# Design review: an antibody Fv against a Psychromonadaceae acyl carrier protein

Target, the acyl carrier protein: MDSLELKTLILEELNNIAPEIEPHEVPDDQDMRDALELDSMDFLNLVTAVSKRTQAAIPEADYPKVLTVNGMVEYLLNVLN

Starting Fv: VH: QVQLVQSGAEVKKPGSSVKVSCKASGGTSNKYIVSWVRQAPGQGLEWMGWIYVADGETNYAQKFQGRVIITADESSNTAYMELNSLKSEDTAVYYCAKMFYVINDRTETPINPYLKIWGQGTMVTVSS VL: DIVLTQTPLSLPVSLGDQASISCRSSQSLLDSNGNNRLHWYLQKPGQSPKLLIYKASNLQSGVPDRFSGSGSGTDFTLKISRVEAEDLGVYFCSQINDSLPATFGAGTKLELK

Predicted complex (target, then binder):
């Protein structure tokens, strides 16, 4: 999977959680919780859905590395390759 | 919650025109694409065209080119579909649908779009 | 234009049955990234279509996991493991590529025997 595929997957799941937000307007380098006003359950649901679709484990200890769209893409690229 | 609310049912005579509205609510932006799709009674779905609401760019299915005009008022988040020179075959329910898509940064084009949120439909009956 | 052929056009079932609906595309819907641009909708009587499955196999939020989608390229399948009354209606497959036009299958009516 390349970075564009992973970003698309993340934005799909973000839109499922927050359908009012246009995917292409999500900031790539800003904490998604703050930028999109996601509570902790929303963020957990996001990480869980992304982990399931990519078949990549994202342990809770690594959540600080996946707070931004770009951070999550980089994390997943390292885990999957 | 994102919703698309369409204008009410219309009865039209052959040769006239109809203009259906589709108001989006619950969204945070005018940077989205709305498609128009129709369904004749007992029939399948037929795509008519789309509009990018923010700048008014359109794309029409060849079958409707020259008869359909899709417009948008970005300040009210409302898209419109006008179909001219109506025939009895144009009797259908007309839907608007908001597309989900991601932009390819290199080509600046939508990738993997699909119709995610649908309006309730507007019945247009064309009869003499 | 890309033609989508659905089979069967009518699928009579009893509640609790497994149901399987096929969609065949006249052209491959597989993109260069391995994504299949095939989507499934349910239209209940008197309602607008509702998205069930996007990109062949991904369940839309709120869709029960008794629904599943599979297939790749030109041949796709929607399955319902145990049909419930709220599942009755017409199922459409759909494709949209970057160049358009979007097209739809003719629909499969899932109805009680």

The site is an acidic, largely helical face of the target, running from L4 to N16 and on through the P19–E22 loop to P23, H24 and E25, with R53 at its edge. Initially, CDR-H1 meets E20, H24 and E25, CDR-H3 reaches from L4 to H24, and CDR-L2 sits by E12, N16 and R53.

Binder residues carry H: or L: for the heavy or light chain, and unprefixed residues belong to the target. Numbering is sequential along each chain. Each mutant is compared with the parent, the best design so far. All structures and effects on binding are computed predictions, not measurements.

## 1. H:T28K, L:S61M

H:T28K with L:S61M — predicted effect: neutral for binding. In CDR-H1, lysine keeps the backbone-to-backbone hydrogen bond with E20 but trades threonine's other bond to that residue for packing. In CDR-L2, methionine extends serine's contact from N16 to I17. Elsewhere, H:K31 gains a salt bridge to E25 and L:Y54 loses its hydrogen bond to N16, so gains and losses may cancel. The parent stays.

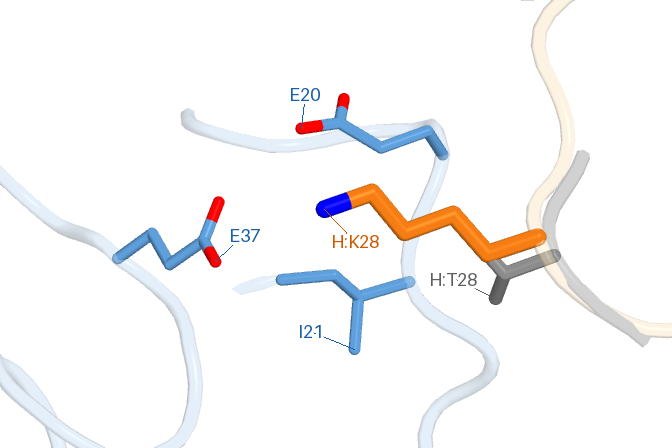
H:T28K beside E20, I21 and E37, with the old side chain gray, the new one orange and target residues blue. Dashes in these pictures mark polar contacts in a single prediction; a bond that most other predictions lack is treated as absent in the text.

## 2. H:F100A, H:V102T, H:I111V, L:Q60N

These substitutions render the binder far less potent in the prediction, with no reliable pose. In the parent's CDR-H3, H:F100 lies against L11, E12, N15 and P23, H:V102 against T8 and L11, and H:I111 against L4. L:Q60 only grazes N16. Stripping nonpolar surface from the loop is a plausible cause, though no single change is isolated. All are discarded.

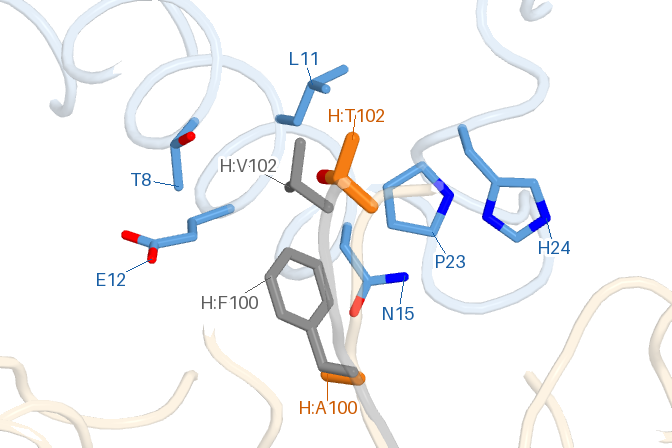
H:F100A and H:V102T, overlaid on the parent's pose, with T8, L11, E12, N15, P23 and H24.

## 3. H:G27L, L:N97D

As a result of H:G27L and L:N97D, predicted affinity increases sharply. Glycine hardly reaches E20, whereas leucine packs against it, plausibly using the glutamate's methylene groups. L:97, in CDR-L3, has no lasting target contact in either form. H:Y32 now rests on E22, and L:Q60 replaces L:Y54 as hydrogen-bond partner of N16. Leucine is the more obvious contributor, but the pair is not separated. This mutant becomes the parent.

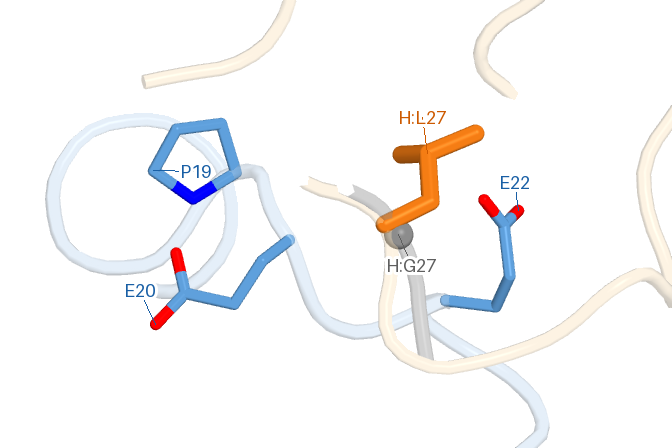
H:G27L beside P19, E20 and E22.

## 4. H:T28S, H:S29H, L:N33H, L:K55R

This set is predicted to be unfavorable for binding. Serine at H:28 loses threonine's hold on E20, and histidine at H:29 exchanges the E25 hydrogen bond for packing on E22. In CDR-L1, histidine at L:33 broadens an E5 contact to D2 and L4. Arginine at L:55 preserves both the E12 salt bridge and the like-charge approach to R53. The hydrogen bonds lost in CDR-H1, and from L:Q60 to N16, may outweigh the additions. The parent is retained.

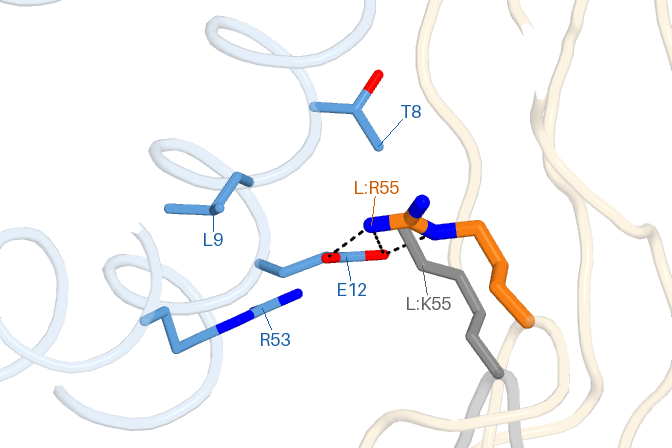
L:K55R among T8, L9, E12 and R53.

## 5. H:T28K, H:V34I, H:R106D, L:S61M

Together, these make the binder more potent in the prediction. H:K28 retains the backbone pairing and packing with E20 while losing threonine's additional bond, and L:M61 rests on N16 as serine did. H:34 and H:106 make no steady target contact before or after, and the contacts do not explain the gain. Since H:T28K and L:S61M were neutral in mutant 1, the other substitutions or the changed background may matter. All four carry forward.

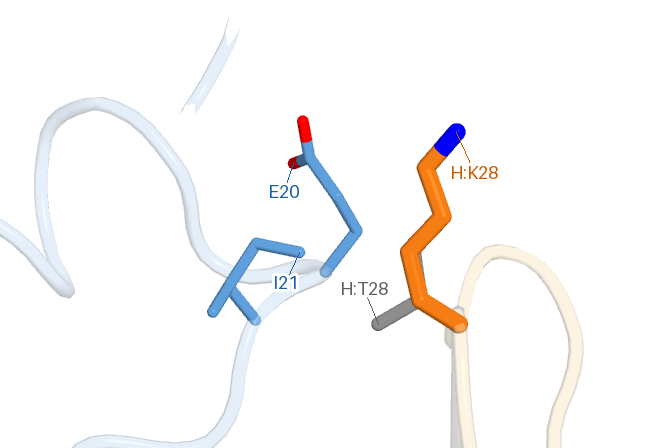
H:T28K next to E20 and I21.

## 6. H:S29Y

With H:S29Y, predicted affinity falls steeply. Tyrosine lies against E22 and E25 but gives up serine's hydrogen bond to E25. H:K31 also slips off E25, and H:I103 off H24. This lone substitution suggests that the position needs a small hydrogen-bond donor and that a ring disturbs its neighbors, consistent with histidine in mutant 4. Serine stays.

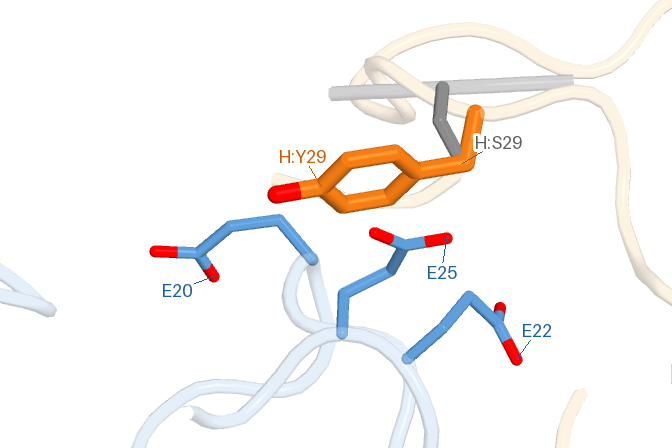
H:S29Y with E20, E22 and E25.

## 7. H:L27G, H:I34V, H:I111V, H:N112D

The predicted effect of this group is strongly unfavorable for binding. Returning H:27 to glycine removes its packing on E20, and valine at H:111 only brushes L4, which isoleucine packed against. H:34 remains out of contact, and H:112 grazes T8 as either residue, though aspartate adds negative charge near an acidic surface. The result fits a role for both larger aliphatic side chains without apportioning it. The parent stands.

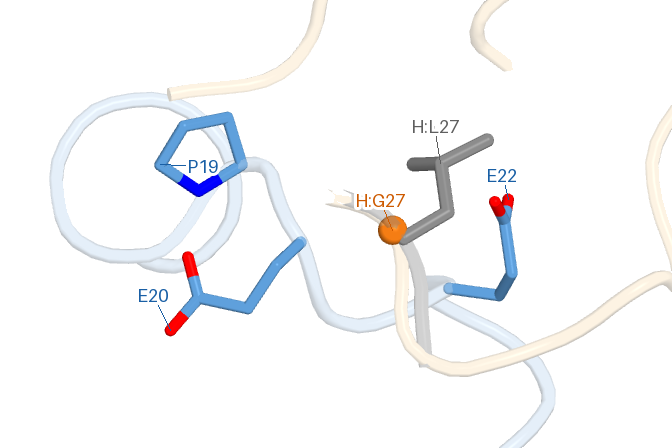
H:L27G near P19, E20 and E22.

## 8. H:Y101K, L:N33Y, L:N35D, L:Y54S

These changes leave the binder far less potent by prediction, and no dependable pose emerges. In the parent, H:Y101 packs on H24, while framework residue L:Y54 lies against E12 and R53 and hydrogen-bonds to the latter. L:N33 packs on E5, and L:N35 just reaches it. Removing both tyrosines and placing a carboxylate near E5 could each contribute. None is kept.

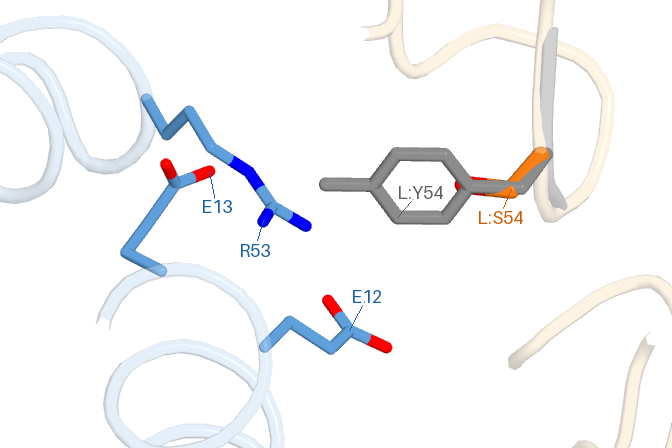
L:Y54S, overlaid on the parent's pose, with E12, E13 and R53.

## 9. H:I103F

As a result of H:I103F, modelled affinity decreases. Isoleucine packs on H24, but phenylalanine finds no stable contact. H:Y101 also loses H24, and the salt bridge from H:D105 to K7 disappears. The ring probably fits this part of CDR-H3 poorly, so hydrophobicity alone seems insufficient. Isoleucine is retained.

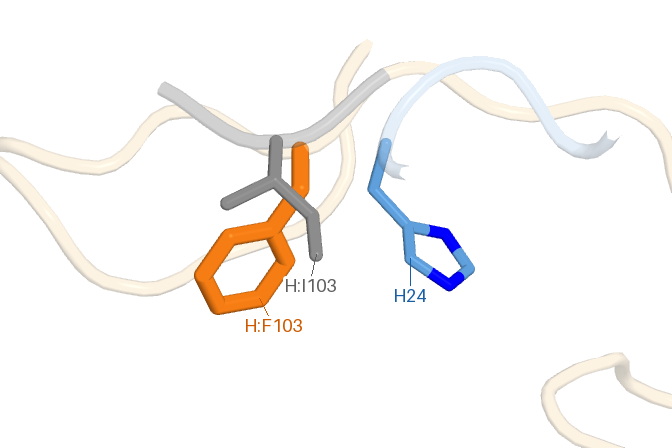
H:I103F and the target's H24.

## 10. H:S29D, H:F100W, L:N35D, L:Y54W

This combination is predicted to be highly unfavorable for binding. Aspartate at H:29 switches its hydrogen bond from E25 to H24, perhaps repelled by the glutamate. Tryptophan at H:100 keeps phenylalanine's contacts and adds a hydrogen bond to N15. L:D35 loses the faint E5 contact, and L:W54 leaves R53 to lie on E12, E13 and N16. H:L27 also loses its packing on E20, and H:K28 its backbone bond. Disruption of CDR-H1 may dominate, so H:F100W cannot be judged alone. The parent is unchanged.

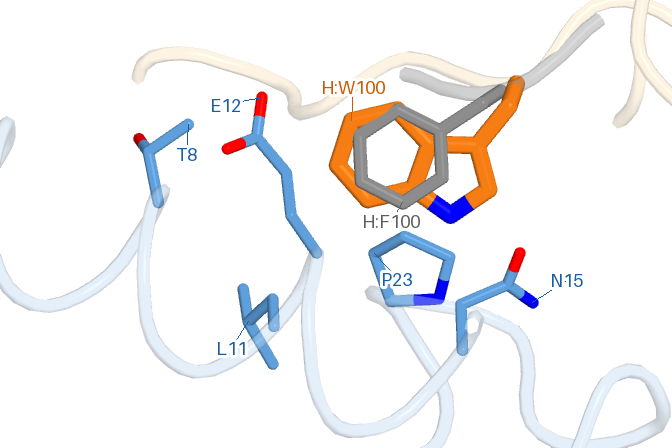
H:F100W against T8, L11, E12, N15 and P23.

## 11. L:P101R

L:P101R renders the binder more potent, as modelled. Neither proline nor arginine at this CDR-L3 position makes steady contact with the target, and the other contacts are unchanged. Long-range attraction to the acidic target or altered loop support is possible, but the contacts offer no explanation. The mutant becomes the parent.

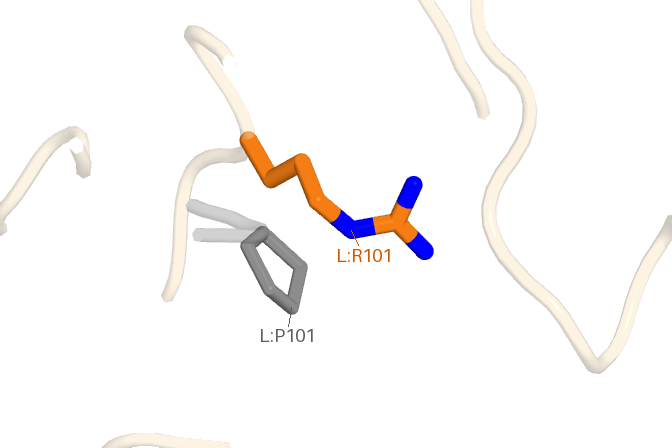
L:P101R, with no target residue close enough to be drawn.

## 12. H:Y101N, H:D105Y

With this pair, expected affinity drops sharply. Asparagine at H:101 gives up tyrosine's packing on H24 and only skims P23. Tyrosine at H:105 loses the K7 salt bridge and merely brushes H24, although it also removes a like charge near D28. H:I103 leaves H24 too. Any relief of repulsion seems too small to offset the loosened CDR-H3. Neither substitution is adopted.

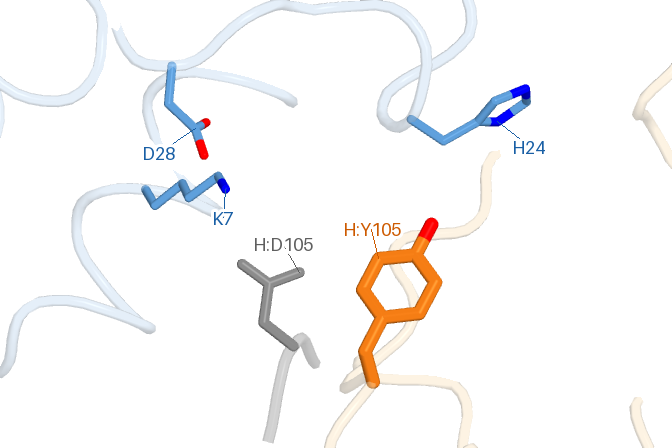
H:D105Y with K7, H24 and D28.

## 13. H:I111Q

H:I111Q — predicted effect: unfavorable for binding. Isoleucine packs on L4, whereas glutamine makes no lasting contact, and nothing else shifts. A polar amide is presumably a poor partner for leucine. With the valine mutants, this suggests that H:111 needs both nonpolar character and reach. Isoleucine stays.

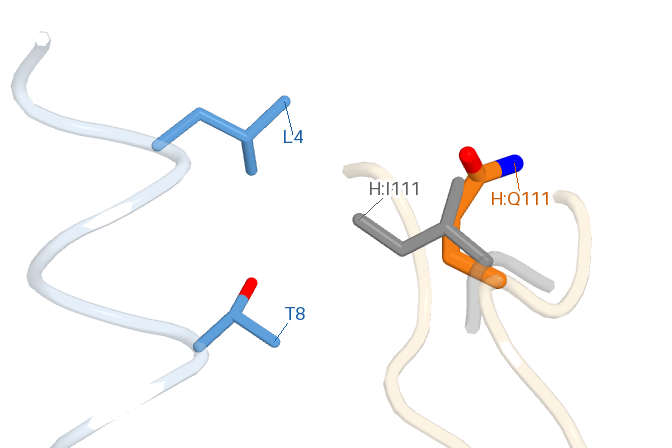
H:I111Q beside L4 and T8.

## 14. L:Q60T

L:Q60T is predicted to make the binder less potent. Glutamine hydrogen-bonds to N16, while threonine has no steady contact. Threonine can form hydrogen bonds but is probably too short to span this gap. Glutamine is kept.

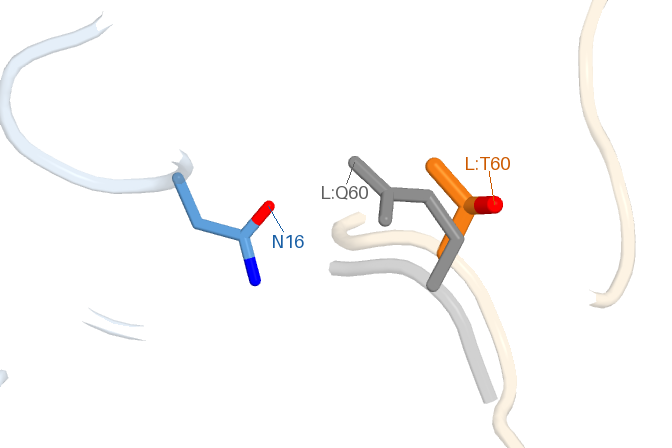
L:Q60T and the target's N16.

## 15. H:L27V, H:V102I

After H:L27V and H:V102I, predicted affinity holds about level. Valine at H:27 scarcely reaches E20, where leucine packed, while isoleucine at H:102 keeps L11 and adds P23. A loss may balance a gain, or both positions may tolerate modest aliphatic changes. The parent remains.

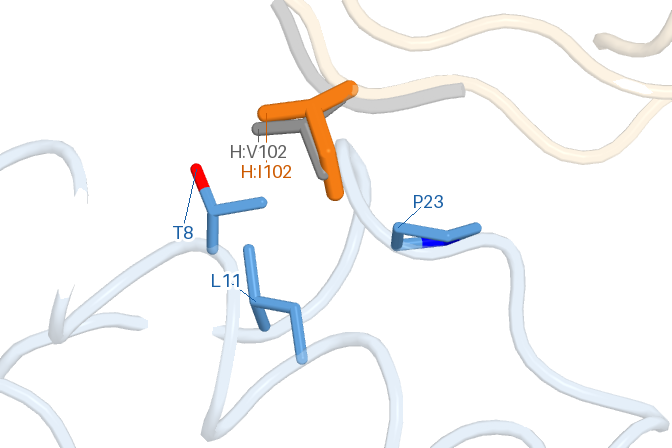
H:V102I with T8, L11 and P23.

## 16. H:G26A, H:L27K, H:D105T, L:Y54F

The computed effect of these substitutions is unfavorable for binding. H:26 grazes E20 as either residue. Lysine at H:27 replaces leucine's packing with a hydrogen bond to the E20 backbone and a salt bridge to E22, while H:K28 loses its own backbone bond. Threonine at H:105 forfeits the K7 salt bridge, and phenylalanine at L:54 packs on E12 and R53 without tyrosine's hydrogen bond. The new charge pairs, including L:D65 with K52, apparently fail to repay these losses. The set is dropped.

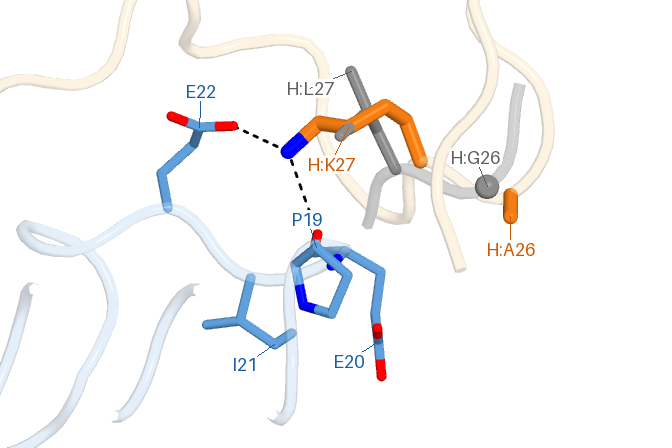
H:L27K and H:G26A beside P19, E20, I21 and E22.

## The best design

Mutant 11 is the best overall, with a confidently modelled interface and far stronger predicted binding than the start. It carries H:G27L, H:T28K, H:V34I, H:R106D, L:S61M, L:N97D and L:P101R. In its model, H:K28 also forms a salt bridge with E37.

Final sequence: VH: QVQLVQSGAEVKKPGSSVKVSCKASGLKSNKYIISWVRQAPGQGLEWMGWIYVADGETNYAQKFQGRVIITADESSNTAYMELNSLKSEDTAVYYCAKMFYVINDDTETPINPYLKIWGQGTMVTVSS VL: DIVLTQTPLSLPVSLGDQASISCRSSQSLLDSNGNNRLHWYLQKPGQSPKLLIYKASNLQMGVPDRFSGSGSGTDFTLKISRVEAEDLGVYFCSQIDDSLRATFGAGTKLELK

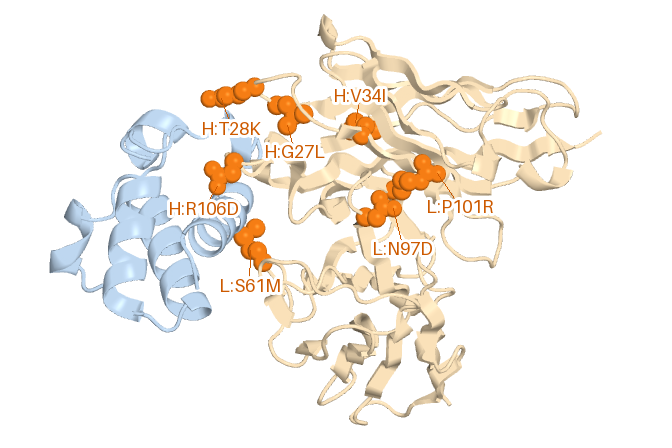
The final complex, with the target pale blue, the binder pale orange and side chains that differ from the start as orange spheres.

## What this target wants

The predictions favor nonpolar packing combined with well-placed polar bonds. Single substitutions give the clearest support: a small donor at H:29 for E25, isoleucine at H:103 for H24 and at H:111 for L4, and glutamine's reach at L:60 for N16. Arginine is favored over proline at L:101, despite making no direct contact.

Combined substitutions suggest keeping an aliphatic side chain at H:27 and the H:28 backbone bond at E20. They also support aromatic rings at H:100 and H:101, valine or isoleucine at H:102 for L11, aspartate at H:105 for K7, and tyrosine at L:54 for E12 and R53. The salt bridges from H:K98 to E22 and L:K55 to E12 persist in the best design, but their removal is untested.

The predictions argue against bulky rings at H:29 or H:103, a polar residue at H:111, and trimming several packing side chains at once. Although the site is acidic, they do not favor new charge pairs that come at the cost of established contacts.